Engineer: The target is an Immunity protein 63 domain-containing protein from Streptomycetaceae.

Target sequence: MTDEERAATRGYLEDEMVRLGRLAGIAPGRLPGFTPRDGAYPFIEVGADGELRYLAYERGRKVLERVTHDPEDVLYWAFQDATFEAAGVWARSRPQDGEPFRVTLWRRQFALLHTLRPAWARRRRADLIASFRDPDDVRLVPELPPTAPPRS

Starting minibinder: MRDYVDEVLYNLEHGEPDISKLSNETFFRVGRLIVYRQEPEGYNYTDKEIIELKKELAEEIKNE

Structure prediction before any mutation:
């Protein structure tokens, strides 16, 4: 992959993140860039081999690496992380009596992902369920939004 | 203060932490530990690193 092709791929990813971020109410500064940041924030590397890498460093050590050739995977990873953060901020401002904080967060995250791509909400929910061994945790995972969200 | 720190760390996995007292930075760091637990694929933290991160987080909360 040439320098021009790498730059075009970065441009595509950046433009898509800005567009999708606007739809979800997520500022560009909360989405991955293309250089490392303090605090193990994820960033994206477009390799000369055509591989896309989703990376994070903690105290100089690489603690996250996901590799793909598909920009859709990178966009999913970026928005899974960004909507988790946004949902957490939102849930802090809207405590729900009798509902655990993590459930309020997940419900909001699924709604945000569904607005962007319904398949991403399905993917996130499935991955979340698969992460739990305890059936009591699985039972807490909320349902996905309807496939035809209400107008308002 | 120790009771609050212990409650936050416990509730990362089990409940509703009182996040009204956390700074945004602390909340984002707590969130990364939650995401690591839920989607560990691609992460390569060692157990020692996780223990150190939790210890560091506990000290940050104490000093807020």
């Amino acid at each position: 992959m040439t320098d021009e092709e790498r730059a075009a791929t970065r441009g595509y990813l950046e433009d898509e993140m800005v567009r999708l971020g606007r739809l979800a109410g997520i500022a560009p500064g909360r989405l991955p860039g293309f250089t490392p940041r303090d605090g193990a924030y994820p960033f994206i590397e477009v390799g000369a081999d055509g591989e896309l890498r989703y990376l994070a460093y903690e105290r100089g050590r690489k603690v996250l690496e996901r590799v793909t050739h598909d920009p859709e995977d990178v966009l999913y990873w970026a928005f899974q992380d960004a909507t988790f953060e946004a949902a957490g901020v939102w849930a802090r401002s809207r405590p729900q009596d009798g509902e655990p904080f993590r459930v309020t967060l997940w419900r909001r995250q699924f709604a945000l992902l569904h607005t962007l791509r319904p398949a991403w909400a399905r993917r996130r929910r499935a991955d979340l369920i698969a992460s739990f061994r305890d059936p009591d945790d699985v039972r807490l995972v909320p349902e996905l939004p309807p496939t035809a969200p209400p107008r308002s | 203060m120790r009771d609050y720190v212990d409650e936050v760390l416990y509730n990362l996995e089990h409940g509703e932490p009182d996040i009204s007292k956390l700074s945004n930075e602390t909340f984002f760091r707590v969130g990364r530990l939650i995401v690591y637990r839920q989607e560990p694929e691609g992460y390569n933290y060692t157990d020692k690193e996780i223990i150190e991160l939790k210890k560091e987080l506990a000290e940050e909360i104490k000093n807020e």

All complexes here are models, and all binding outcomes are predictions, not measurements.

Binder N24 hydrogen-bonds to target R92, while Q38 bonds to target R124 and rests on L128. What do N24M and Q38W do?

Analyst: They are expected to hurt badly. M24 touches target V89 and W38 meets F84, R102 and W106, but both hydrogen bonds go, as do the binder loop's bonds to target R66. The bulky tryptophan may disturb that loop.

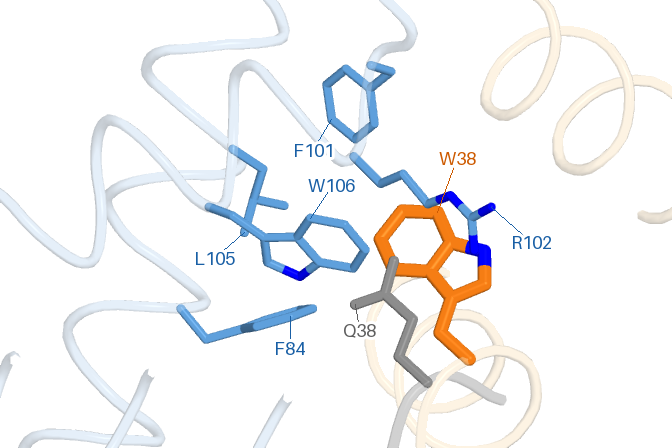
Q38W near target F84, R102 and W106, with the old binder overlaid on the new pose (old side chain gray, new orange, target blue). Throughout, dashed lines are the polar contacts of just the one model drawn; the text counts only contacts that most of the models share.

Engineer: P17 lies against target F101, and F28, in helix 2, against target R30, E85 and V89. How about P17I with F28K?

Analyst: The modelled interaction gets weaker. I17 finds no stable partner. K28 hydrogen-bonds to target Y41 but leaves V89 and brings positive charge near R30, probably a poor trade.

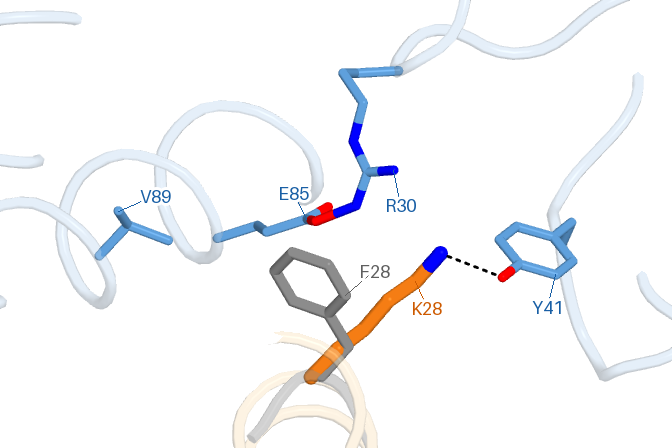
F28K with target R30, Y41, E85 and V89.

Engineer: What of E16F, P17I and F27M? All three original residues touch target F101, with E16 also on P100 and F27 on G88 and R92.

Analyst: Binding is predicted to be severely impaired. The binder has no reliable placement, so contacts cannot identify a culprit.

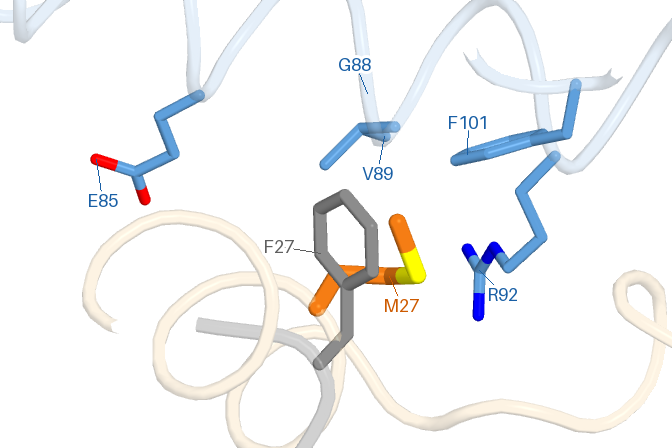
F27M beside target G88, V89, R92 and F101.

Engineer: Loop residue N44 hydrogen-bonds along the target strand at R61, K62 and V63, and Y45 leans on target E58 and V63. Suppose we take N44P and Y45F?

Analyst: The modelled interface deteriorates drastically, leaving no trustworthy pose. Proline lacks both a backbone NH and asparagine's amide, so it plausibly breaks the strand pairing, though Y45F may contribute.

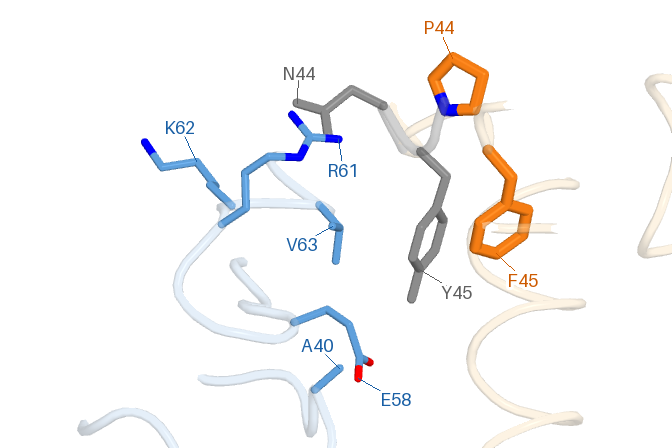
N44P and Y45F laid onto the earlier pose, near target E58, R61, K62 and V63.

Engineer: In helix 2, G31 only grazes target F84, while V35 packs against it. What happens with G31L and V35K?

Analyst: They are predicted to improve binding, and this variant becomes the template. L31 nestles among target F84, E85, G88 and F101. K35 keeps F84, hydrogen-bonds to Q80 and forms a salt bridge with D81. Filling a gap and pairing charges could both help.

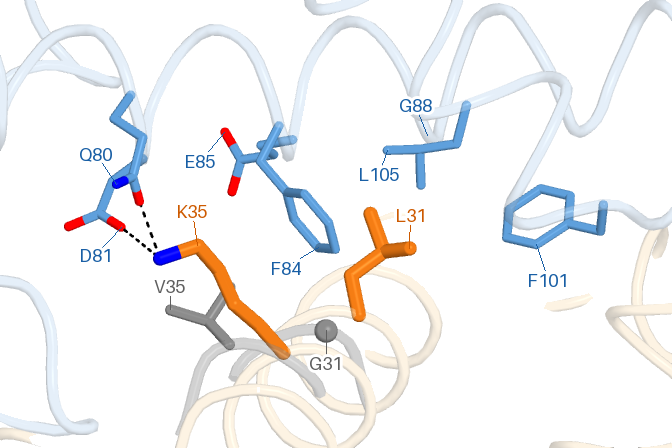
G31L and V35K among target Q80, D81, F84 and F101.

Engineer: Q38 now hydrogen-bonds to target R102 and S131 and touches F132. L53, in helix 3, contacts target E58. And Q38L with L53F?

Analyst: That is expected to be a weaker binder. L38 merely brushes the target, and F53 has no lasting contact. Leucine cannot replace glutamine's hydrogen bonds, which may account for the decline.

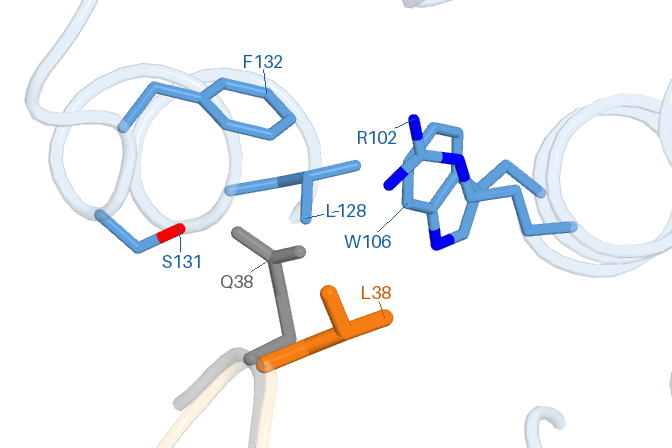
Q38L near target R102, W106, S131 and F132.

Engineer: Consider K35V, Y43K and Y45F. K35 holds target Q80, D81 and F84, Y43 sits on target L64, and Y45 on E58 and V63.

Analyst: They are expected to hurt greatly, and no convincing pose emerges. Losing the salt bridge or the ring at 43 could matter, but Y45F also appears in the earlier N44P variant, so it remains suspect.

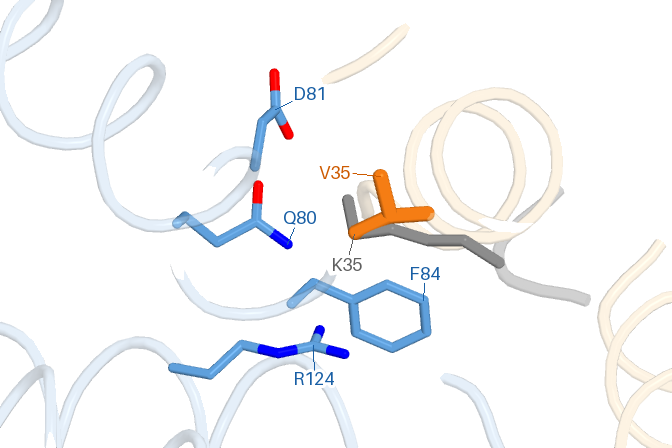
K35V with target Q80, D81 and F84.

Engineer: L12 touches target F101, F27 covers target G88, V89, R92 and F101, and Y43 still meets L64. Where do L12V, F27L and Y43W lead?

Analyst: The modelled interaction gets much stronger, and all three join the template. V12 lies against target R102, L27 keeps V89 and R92, and W43 spans A56, V63 and L64. Tryptophan's wider cover of this hydrophobic patch is a plausible reason, though its share cannot be separated.

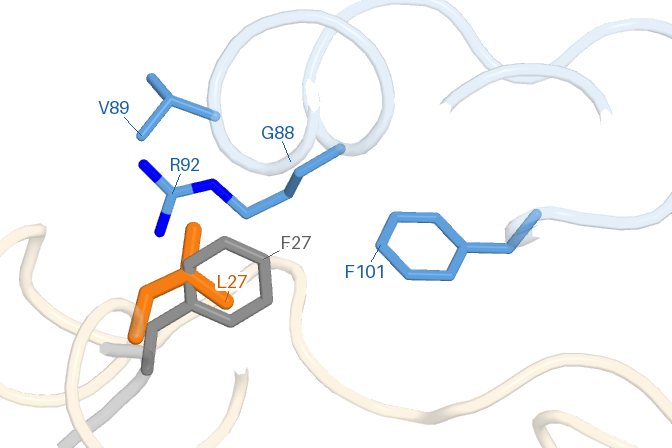
F27L beside target G88, V89, R92 and F101.

Engineer: With V12 on target R102 and W43 across that patch, what about V12I and W43N?

Analyst: The modelled interface deteriorates sharply. I12 shifts to target F101, and N43 hardly reaches V63. A small polar side chain probably leaves the patch uncovered.

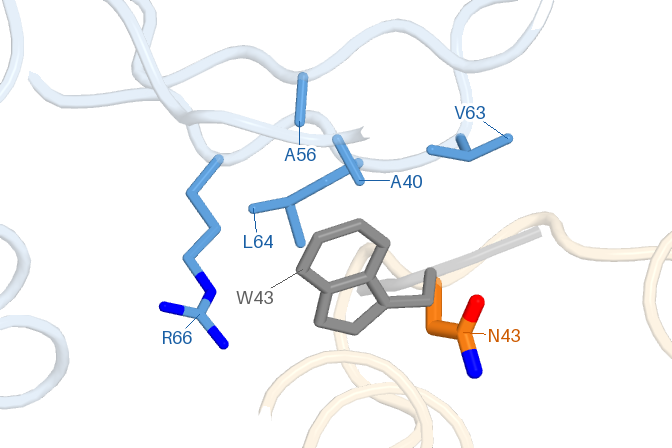
W43N with target A56, V63 and L64.

Engineer: S20 skims target R92, L31 sits between target F84, E85, G88 and F101, and E41's backbone bonds to target R66. How do S20Y, L31F and E41D fare?

Analyst: This is expected to be a far weaker binder. Y20 gains packing on R92, D41 keeps the backbone bond, and F31 loses E85. The ring may fit less well than leucine, but such modest contact changes leave the large drop unexplained.

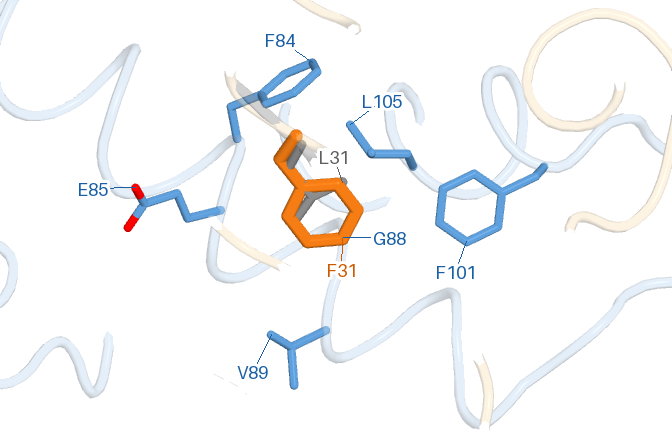
L31F among target F84, E85, G88 and F101.

Engineer: What if V12I, at the target R102 contact, comes with F28E, where phenylalanine covers target R30, E85 and V89?

Analyst: They are predicted to impair binding severely. E28 keeps those neighbors and even forms a salt bridge with R30, while I12 scarcely contacts anything. This site may prefer a hydrophobic ring to either charge, although V12I could share the blame.

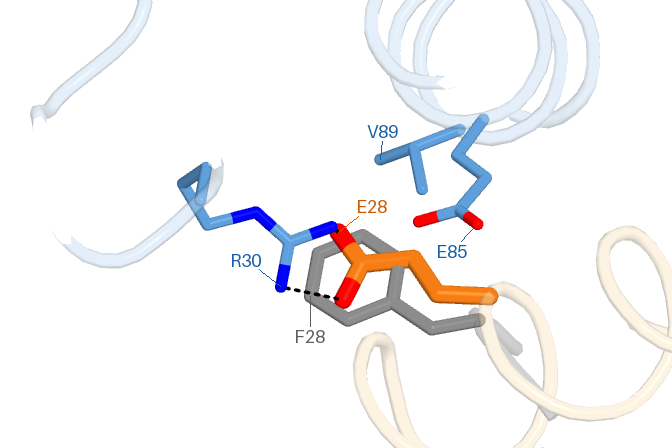
F28E with target R30, E85 and V89.

Engineer: N24 touches target V89 and bonds to R92, and E49 pairs with target R61. What follows from N24R and E49D?

Analyst: The modelled interaction weakens. R24 keeps only V89. D49 retains the salt bridge, but binder N44 loses its bond to target K62. The shorter acid may tug on that region, though the cause is uncertain.

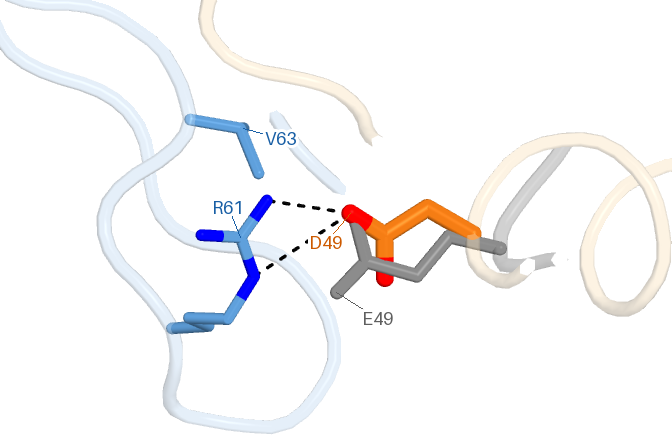
E49D near target R61 and V63.

Engineer: And P17F, N24K and L53N? The present residues contact target F101, the V89 and R92 pair, and E58, respectively.

Analyst: Predicted binding is essentially unchanged, so the template stays. F17 has no persistent contact, K24 sits loosely by V89 and R92, and N53 hydrogen-bonds to target R59. These positions may be tolerant, or new bonds from binder E13's backbone to target F101 and R102 may offset losses.

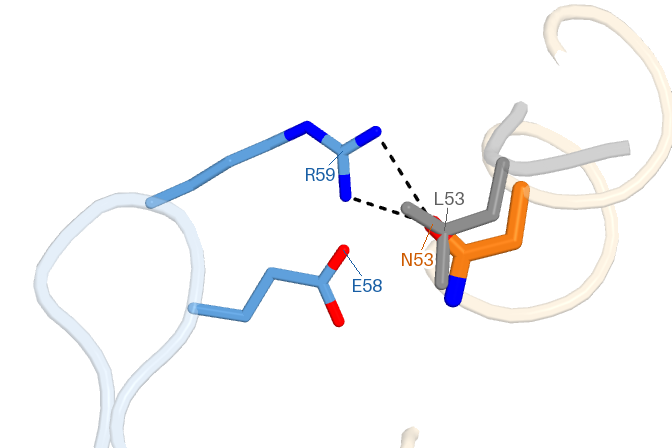
L53N beside target E58 and R59.

Engineer: E13 rests on target R102, while Q38 bonds to target S131 and touches F132. What do E13M and Q38T give?

Analyst: The modelled interface deteriorates markedly. M13 keeps R102 and adds a backbone bond, but T38 barely reaches S131, and binder L31 loses some packing. Threonine is probably too short, and its branching suits helices poorly.

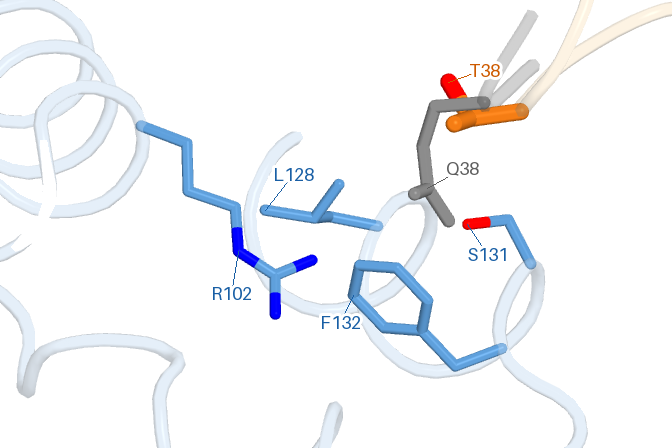
Q38T near target S131 and F132.

Engineer: The backbones of L22 and E41 bond to target R92 and R66, respectively. How about L22H with E41P?

Analyst: They are expected to hurt considerably. H22 keeps its bond, but P41 only packs on R66. The binder shifts, and its V12, E13 and P17 lose their contacts around target F101 and R102. Proline may force the loop into a different shape.

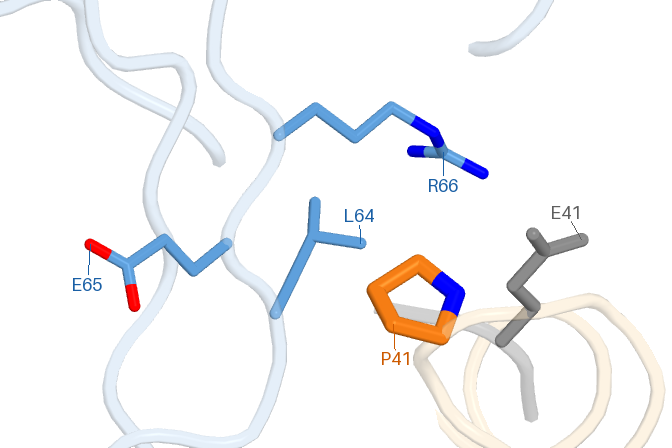
E41P with target L64, E65 and R66.

Engineer: Take L31G and Q38M, with L31 in its niche by target F84 and F101, and Q38 at target S131 and F132.

Analyst: The modelled interaction gets far weaker. G31 hardly meets F84, and M38 keeps F132 without the S131 bond. An emptied niche and a lost hydrogen bond are both likely costs.

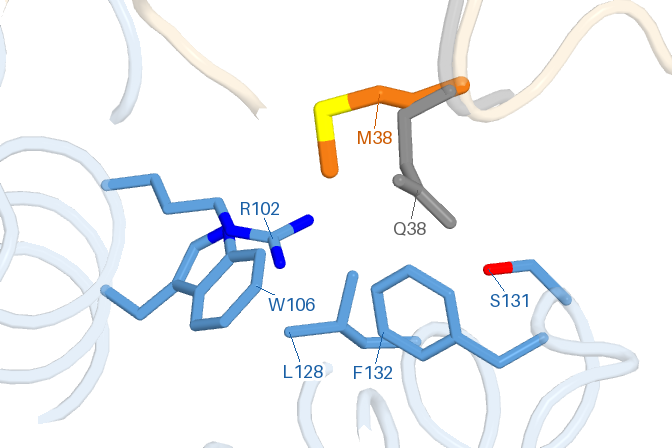
Q38M beside target S131 and F132.

Engineer: Which design is best overall, and what does this target want?

Analyst: The template carrying L12V, F27L, G31L, V35K and Y43W is expected to be a much stronger binder than the start, with a confidently modelled interface.

Final sequence: MRDYVDEVLYNVEHGEPDISKLSNETLFRVLRLIKYRQEPEGWNYTDKEIIELKKELAEEIKNE

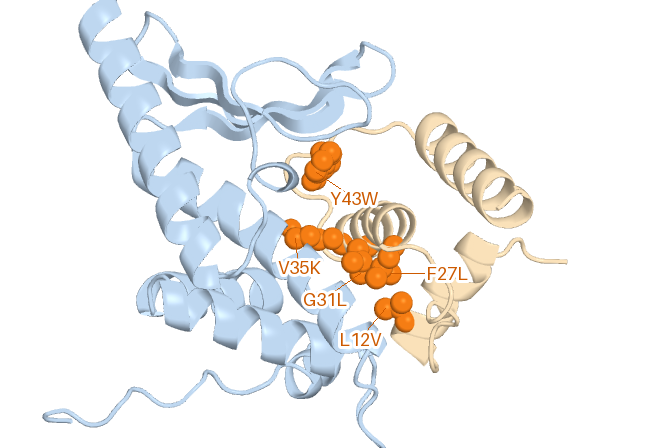
The final complex, target pale blue and binder pale orange, with mutated side chains as orange spheres.

The predictions favor a hydrophobic face on binder helix 2, with L27 and F28 against target V89, and L31 between target F84 and F101. Beyond it, they favor a positive K35 for target D81 and a long, polar Q38 for target S131. In the following loop, they favor a large aromatic W43 over target A56, V63 and L64, with N44 hydrogen-bonded along the strand and Y45 beside target E58.

They argue against charge at binder position 28, glycine or phenylalanine at 31, replacing Q38, a polar or charged residue instead of the ring at 43, and proline at 41 or 44. Every mutation comes with others, so these preferences remain inferences.